Antibody Fv design against a Propionibacteriaceae acyl carrier protein

The target was an acyl carrier protein from Propionibacteriaceae, or possibly one domain of it. The site was an acidic stretch of helices and adjoining loops, with several hydrophobic side chains among the charges. All structures and binding outcomes here came from prediction, and none was measured.

Target sequence: MASTEEIRVDLAEIVNDVAGVAAEDVQLDKSFVDDLGVDSLSMVEIIYACEDKFGVSIPDEDSKNLKTVGDAVAYIERAQA

Starting Fv: VH: QVQLVQSGAEVKKPGSSVKVSCKASGGSISDYLISWVRQAPGQGLEWMGWIIPKHGKKNYAQKFQGRVIITADESSNTAYMELNSLKSEDTAVYYCAKSGPYGGFFGGGGKGKFEIIWGQGTMVTVSS VL: DIVLTQTPLSLPVSLGDQASISCRSSQSLLNSNGSRYLHWYLQKPGQSPKLLIYKVSNRASGVPDRFSGSGSGTDFTLKISRVEAEDLGVYFCSQINDDLQLTFGAGTKLELK

Computed backbone of the complex, before any changes:
Amino acid sequence: MASTEEIRVDLAEIVNDVAGVAAEDVQLDKSFVDDLGVDSLSMVEIIYACEDKFGVSIPDEDSKNLKTVGDAVAYIERAQA
Amino acid sequence: QVQLVQSGAEVKKPGSSVKVSCKASGGSISDYLISWVRQAPGQGLEWMGWIIPKHGKKNYAQKFQGRVIITADESSNTAYMELNSLKSEDTAVYYCAKSGPYGGFFGGGGKGKFEIIWGQGTMVTVSS
Amino acid sequence: DIVLTQTPLSLPVSLGDQASISCRSSQSLLNSNGSRYLHWYLQKPGQSPKLLIYKVSNRASGVPDRFSGSGSGTDFTLKISRVEAEDLGVYFCSQINDDLQLTFGAGTKLELK
């Protein structure tokens, strides 16, 4: 449905809205923690916003494996398919 | 601008249950994180649990696991806390409090300033 | 469970005094990303609690700059540079951990000598 880049752009807006990270820094190869400085509670809020925006379910056991922006985008692509 | 109005005081017998309501105005209950906190007379604050209705997420303090049920009803814009198997030790003022969505649910630094709005409290007295 | 220990439990002051309230945690409050979700509340007599400080040092909306928070690891402090009558009441610290579990300290009563 949505392209990889469309999902990344929407995710970048969510990360900016929740954690204050510049949207242009939210690139597929970036780690939420190590590169973007997203803390654990902000990550929880980002996951909830993603479920809302993309109409997907991201259970806690799956969310712990979403270390990079690319991981999250790939997950969302698979969950929307 | 958001206000939380709680149900009135209740007197209960040991072994019974109580269900306290928390009605929101000025915003939708489903957009918030709603926490329940109690305070026994002359004592400190004790967290009981929270709900984020939009995502169906709940979390309960271990002490209350199995006795507390926190719910929300979007049609009436009201959150509920039900406490079962009441004991005299459950005599307390019960508060609801909301945070988010602006500024984040937990104060994580999202858009807007972090705020917590509290209800007025509901006295629940458990006596024989 | 993370236990928060506040000292002192009662802090008598004169108006205009500087006041300092300690909150010590049983474990480091650093979450997985190094953030510390330690908050401070004031409860005035007969009122609901009110958020003063969130994430150690951020003042909530409408909180005067005479309030400041600091600390790291297990040791956190709330300071009031000059106590006013409206500051009297009970101060609570709270924490949120990675499992989204909350606990409160027992409170510190700020009262007139």

Numbering runs sequentially along each chain, with no antibody scheme. Binder residues are marked VH or VL, and unmarked residues are the target's. At the start, CDR-H2 lay against Y48 and D52, CDR-H3 reached D17, L41, E45 and Y48, and CDR-L1 and CDR-L3 covered D39, S40 and L41. Each trial was built on the running best and compared with it.

Trial 1 was VH G104→S + VH F105→L + VL S35→A + VL D98→L. In CDR-H3, the glycine had grazed E45, and the phenylalanine had packed on E45 and Y48. The CDR-L1 serine had brushed D39, and the CDR-L3 aspartate had hydrogen-bonded to S40. The change increased predicted affinity, and this design became the running best. VH G103, VH S104 and VH L105 now all made backbone hydrogen bonds to E45, VL A35 packed on D39, and VL L98 lay against S40 and L41. Trading an acid for hydrophobic packing plausibly suited this acidic target, though no replacement was tested alone.

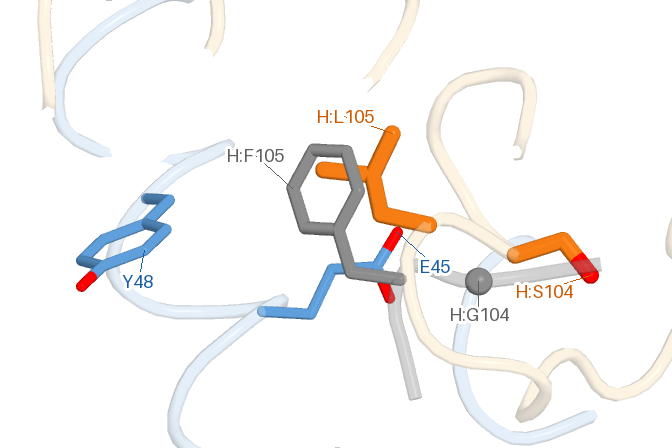
VH F105→L and VH G104→S beside E45 and Y48, with old side chains gray, new ones orange and target residues blue. Dashes in these pictures mark polar contacts in a single prediction; the text counts only contacts that most of the models share.

Trial 2 was VH L105→I + VL I96→D. The leucine had held E45, and the CDR-L3 isoleucine had lightly touched L41. The pair greatly weakened predicted binding and was dropped. No reliable pose emerged. A charge beside the hydrophobic L41 may have been costly, as may branching close to the backbone that bound E45.

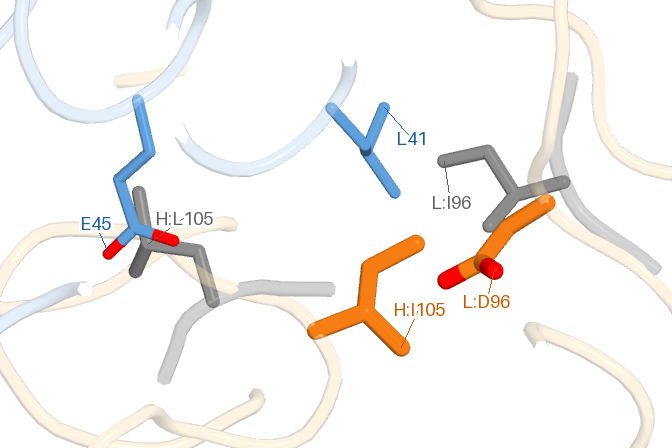
VH L105→I and VL I96→D near L41 and E45, overlaid on the earlier pose.

Trial 3 was VH Y102→F + VH G109→L, both in CDR-H3. The tyrosine had packed on A49 and hydrogen-bonded to D52, and the glycine had paired with the V18 backbone. Predicted binding stayed about level, and the running best stood. The phenylalanine packed on V18, E45 and A49, while the leucine only skimmed V18. New packing may have offset the lost hydrogen bonds.

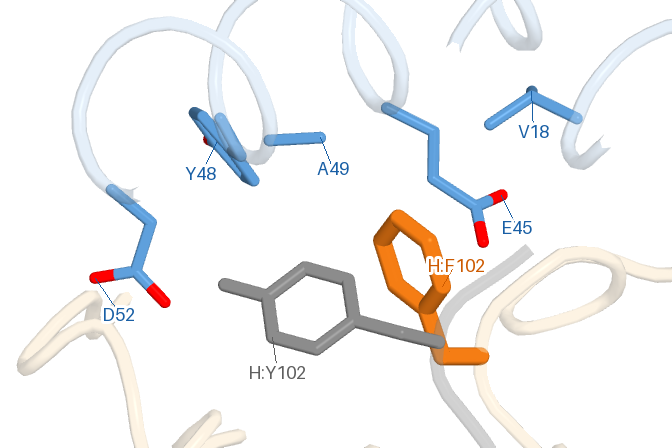
VH Y102→F among V18, E45, Y48, A49 and D52.

Trial 4 was VH K57→L + VL N31→S + VL L98→S. These residues had packed on Y48 (from CDR-H2), D39 (from CDR-L1), and S40 and L41, respectively. The modelled interaction was undermined, so none was kept. The pose shifted, with VH L57 against D60, VL S31 hardly reaching D39 and VL S98 making a backbone hydrogen bond to S40. Losing cover over L41 and a positive charge probably both hurt.

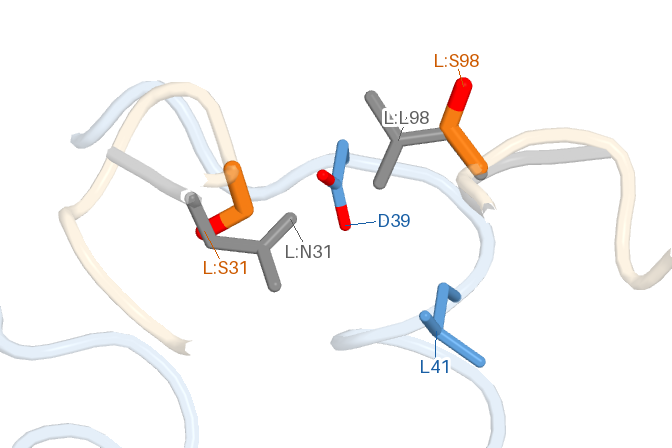
VL L98→S and VL N31→S near D39 and L41, with the old binder overlaid on the new pose.

Trial 5 was VH G103→V + VL L98→E. The glycine backbone had bound E45, and the leucine had covered S40 and L41. The computed verdict was detrimental, and the variant was set aside. The valine packed on V18 and the glutamate hydrogen-bonded to S40, but VH 103 and VH 104 both released E45. Polar contact with S40 seemed a poor substitute for the leucine's packing.

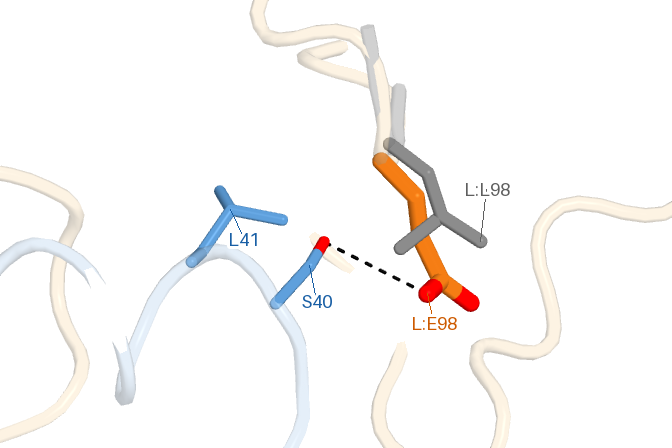
VL L98→E beside S40 and L41, with the old binder overlaid on the new pose.

Trial 6 was VH G103→L + VH S104→G + VH L105→F + VL L100→P. The three VH residues had bound E45 through their backbones, and the CDR-L3 leucine had packed on L41, V44 and Y48. Predicted affinity decreased sharply, and the set was rejected. With no dependable pose, the cause was unclear, although both the E45 loop and the hydrophobic contact had been altered.

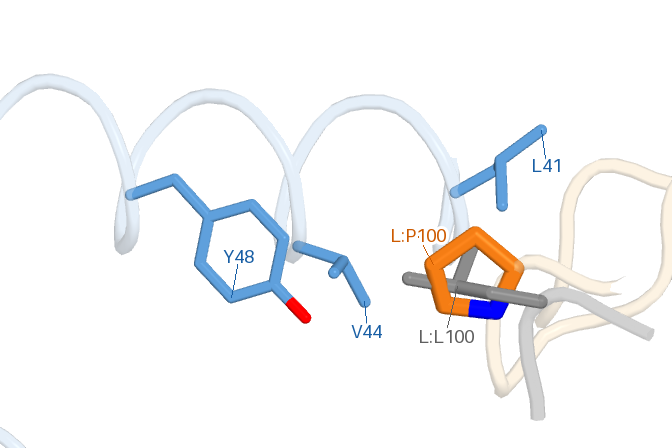
VL L100→P near L41, V44 and Y48, overlaid on the earlier pose.

Trial 7 was VH L105→Y + VL A35→R, whose old residues had rested on E45 and D39. The pair weakened predicted binding and was not retained. The tyrosine added packing on Y48, and the arginine formed a salt bridge with D39. However, VH H55 lost E51 and VH G109 lost V18, suggesting that the larger side chains disturbed the fit elsewhere.

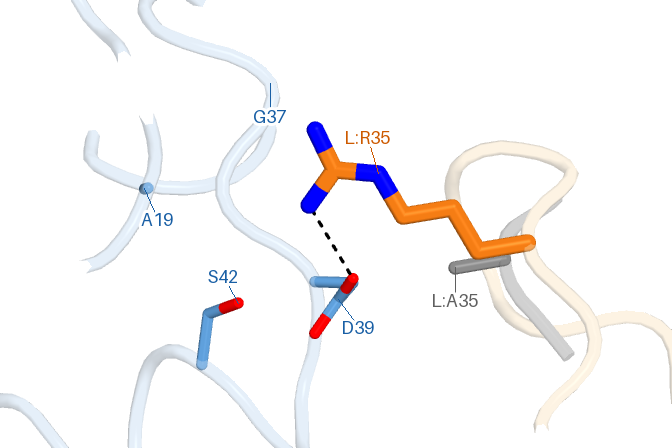
VL A35→R near A19, G37, D39 and S42.

Trial 8 was VH G103→F + VH G109→N + VL N33→H + VL L100→V. The glycines had hydrogen-bonded to E45 and V18, the CDR-L1 asparagine had contacted G37 and D39, and the leucine had covered L41, V44 and Y48. Predicted binding dropped steeply, leaving the running best in place. The phenylalanine packed on I14, D17 and V18, the new asparagine touched A19, and the histidine bound the L36 backbone. The valine made no lasting contact, probably being too short.

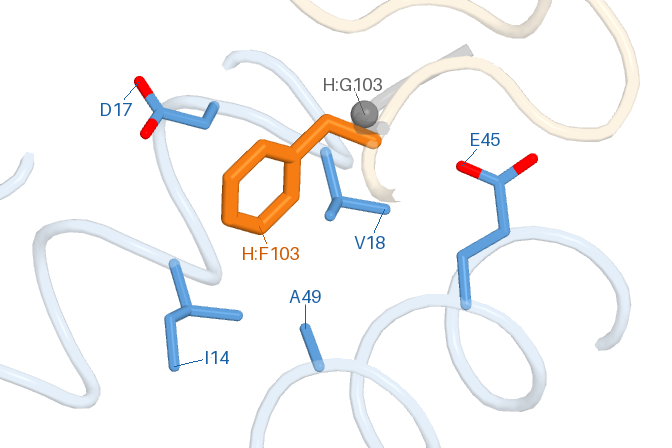
VH G103→F among I14, D17, V18, E45 and A49.

Trial 9 was VH L105→G + VH F106→L. The leucine had held E45, and its neighbor had grazed L41 and E45. The modelled interaction was badly undermined, and both were discarded. The glycine had no stable contact, and the new leucine only brushed L41. A more flexible loop may have presented its backbone to E45 less well.

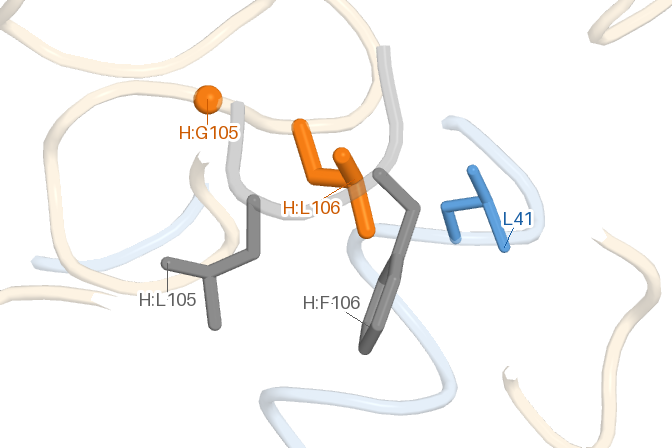
VH L105→G and VH F106→L near L41, with the old binder overlaid on the new pose.

Trial 10 was VH L105→S + VL L100→F. The first leucine had engaged E45, and the second L41, V44 and Y48. The computed verdict was strongly detrimental, and the running best stood. No trustworthy pose was found, so the contacts could not show which replacement was responsible.

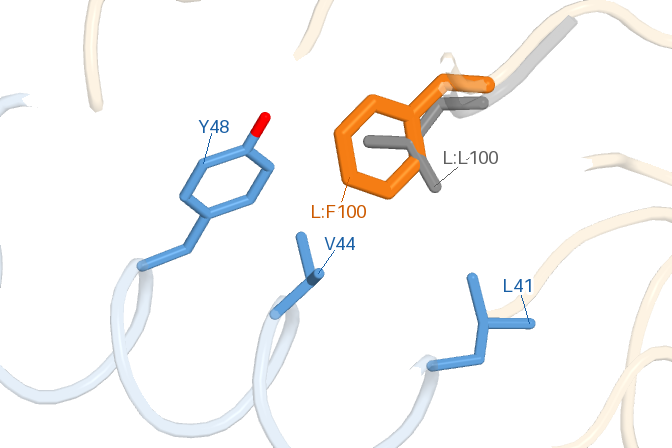
VL L100→F near L41, V44 and Y48, overlaid on the earlier pose.

Trial 11 was VL N31→L + VL N33→Q. Both asparagines had packed on D39, and the second had also bound the G37 backbone. The change increased predicted affinity, making this the running best. The leucine packed on L41, while the longer glutamine hydrogen-bonded to the V33 backbone and still touched G37 and D39. Extra hydrophobic cover for L41 was a likely contributor.

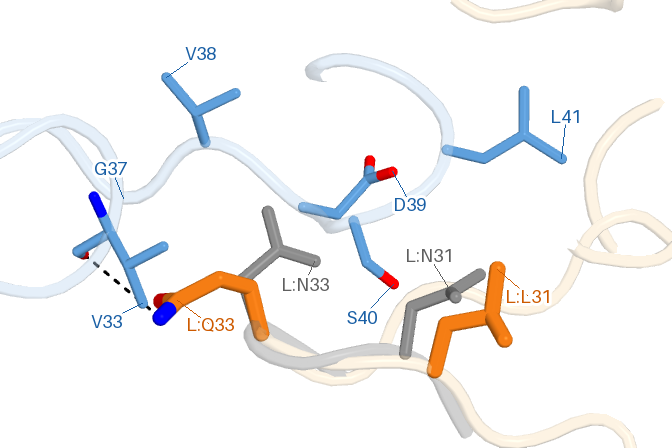
VL N33→Q and VL N31→L near V33, G37, D39 and L41.

Trial 12 was VH Y102→R + VH G103→P + VH F106→I + VL L100→F. The tyrosine had contacted Y48, A49 and D52, the glycine E45, the phenylalanine L41, and the leucine L41, V44 and Y48. The set greatly weakened predicted binding and was dropped. It gave no reliable pose. Proline lacks a backbone NH to offer E45, which was one possible cause among several.

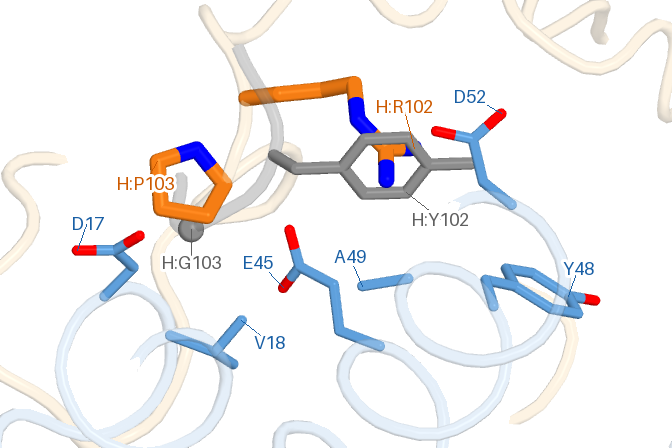
VH Y102→R and VH G103→P near V18, E45, Y48 and D52.

Trial 13 was VH L105→F + VH K113→E + VL Q33→N + VL L98→D. The leucines had engaged E45 and the S40–L41 pair, the glutamine had bound the V33 backbone, and the CDR-H3 lysine had made no steady contact. Predicted binding dropped, and nothing was carried forward. The phenylalanine kept E45, the asparagine hydrogen-bonded to G37 and D39, and the aspartate bound S40 but left L41. The glutamate stayed clear of the target, though added negative charge may have repelled it from a distance.

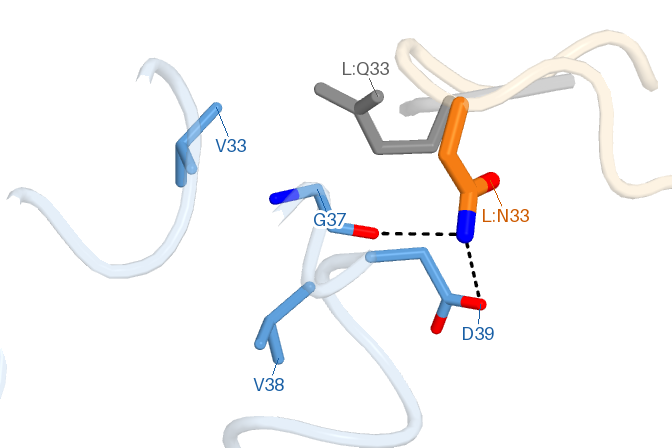
VL Q33→N near V33, G37, V38 and D39.

Trial 14 was VH W50→Y + VH I52→V + VH L105→N. In CDR-H2, the tryptophan had grazed Y48 and the isoleucine had packed on it, while the CDR-H3 leucine had held E45. The modelled interaction was severely undermined, and the variant was rejected. No credible pose remained. Smaller side chains may have left Y48 poorly supported, or the polar asparagine may have unsettled the E45 loop.

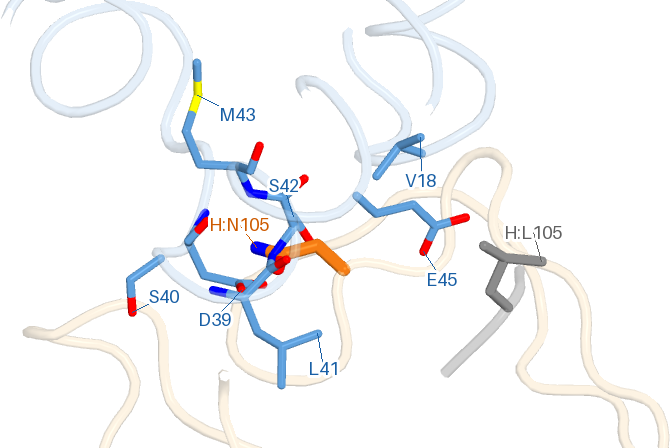
VH L105→N near L41, S42 and E45, overlaid on the earlier pose.

Trial 15 was VH G103→R + VH G110→P + VL S32→T. VH G103 had bound E45, VH G110 had skimmed N16 through G20, and the CDR-L1 serine had bound the S40 backbone. The computed verdict was strongly detrimental, so the running best stayed. The arginine formed a salt bridge with D17 and the proline packed on A19, but the threonine lost contact. The salt bridge apparently could not repay the hydrogen bonds lost at E45 and S40.

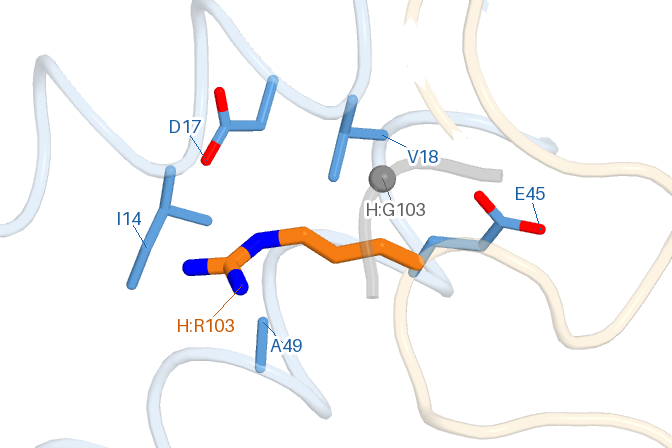
VH G103→R near I14, D17, V18, E45 and A49.

Trial 16 was VH G103→I + VH G108→L + VH G110→M. These CDR-H3 glycines had, in order, bound E45, grazed V18 and skimmed N16 through G20. Predicted affinity decreased sharply, and none was kept. The isoleucine retained the E45 bond, but the other two made only glancing contacts, and VH Y102 lost Y48 while VH F106 lost L41. The added bulk may have distorted the loop.

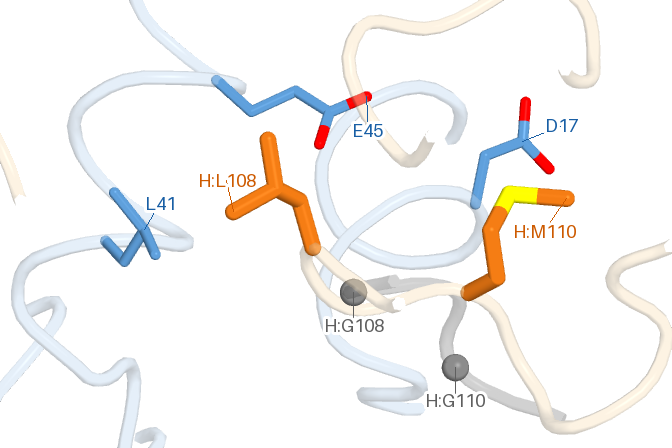
VH G110→M and VH G108→L near D17, L41 and E45, with the old binder overlaid on the new pose.

Trial 17 was VH Y102→A + VH G110→R. The tyrosine had packed on Y48, A49 and D52 and hydrogen-bonded to D52, while the glycine had lain loosely along N16 through G20. The pair weakened predicted binding and was set aside. The arginine bound the D17 backbone and packed on G20. The alanine kept Y48 and A49 but lost D52, so removing the ring was the likelier cost.

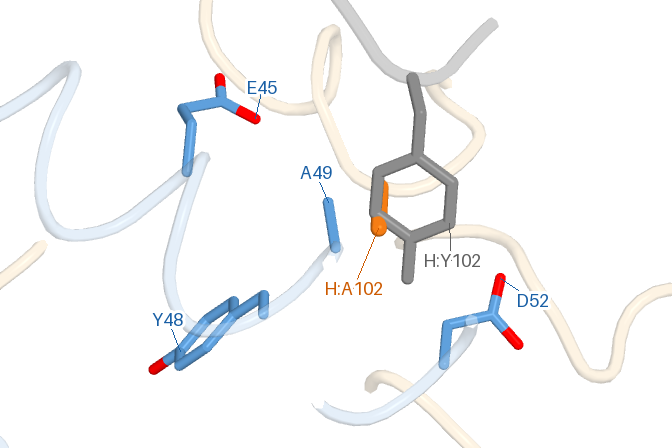
VH Y102→A beside E45, Y48, A49 and D52.

Trial 18 was VH G103→N + VH G110→R + VL L100→F. The first glycine had bound E45, the second had brushed N16 through G20, and the leucine had covered L41, V44 and Y48. Predicted binding rose, and this became the running best. In a shifted pose, the arginine hydrogen-bonded to N16 and the D17 and V18 backbones, and formed a salt bridge with D17. The phenylalanine packed on S40, L41 and V44, while the asparagine only grazed V18 and E45. The arginine's network probably helped, but both it and the phenylalanine had appeared in losing variants, so context seemed to matter.

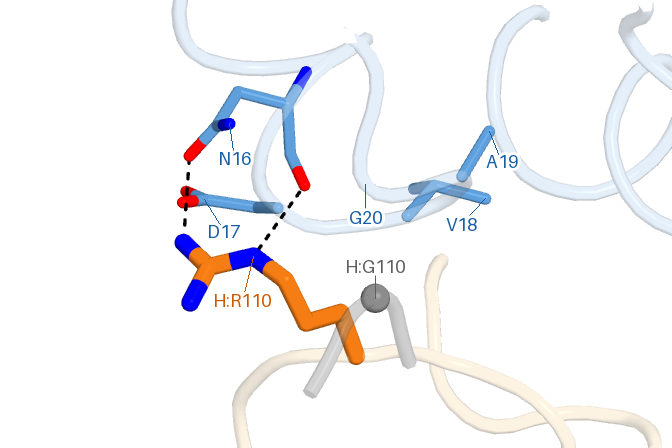
VH G110→R along N16, D17, V18, A19 and G20.

The trial 18 design was the best overall, with a confidently modelled interface and far better predicted binding than the start. It carried VH G103→N + VH G104→S + VH F105→L + VH G110→R and VL N31→L + VL N33→Q + VL S35→A + VL D98→L + VL L100→F.

Final Fv: VH: QVQLVQSGAEVKKPGSSVKVSCKASGGSISDYLISWVRQAPGQGLEWMGWIIPKHGKKNYAQKFQGRVIITADESSNTAYMELNSLKSEDTAVYYCAKSGPYNSLFGGGRKGKFEIIWGQGTMVTVSS VL: DIVLTQTPLSLPVSLGDQASISCRSSQSLLLSQGARYLHWYLQKPGQSPKLLIYKVSNRASGVPDRFSGSGSGTDFTLKISRVEAEDLGVYFCSQINLDFQLTFGAGTKLELK

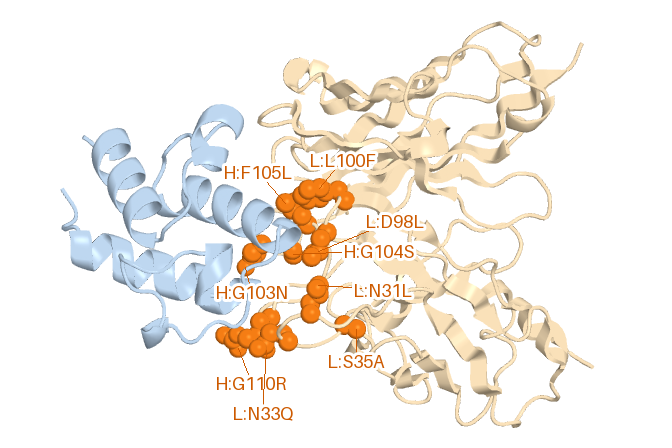
The final complex, with the target pale blue, the binder pale orange and side chains that differ from the start as orange spheres.

The predictions favored hydrophobic cover over the S40, L41 and V44 patch, supplied by VL I96, VL L98, VL F100 and VH F106. They favored backbone hydrogen bonds to E45 from VH 105 and VH 106, with leucine at VH 105, where every variant replacing it lost. Y48 was best flanked by VH I52, VH H55 and an aromatic ring at VH 102. The surrounding acids took basic or hydrogen-bonding partners: VH R110 for D17, VH K54 and VH H55 for E51, VH K57 for D60, and VL R36 and VL Y37 for D39.

The predictions disfavored acids at VL 96 or VL 98, shorter side chains at VL 100, and hydrophobic residues, proline or arginine at VH 103. New salt bridges did not rescue variants that lost contacts elsewhere. Every trial combined replacements, so these preferences remained inferences about combinations.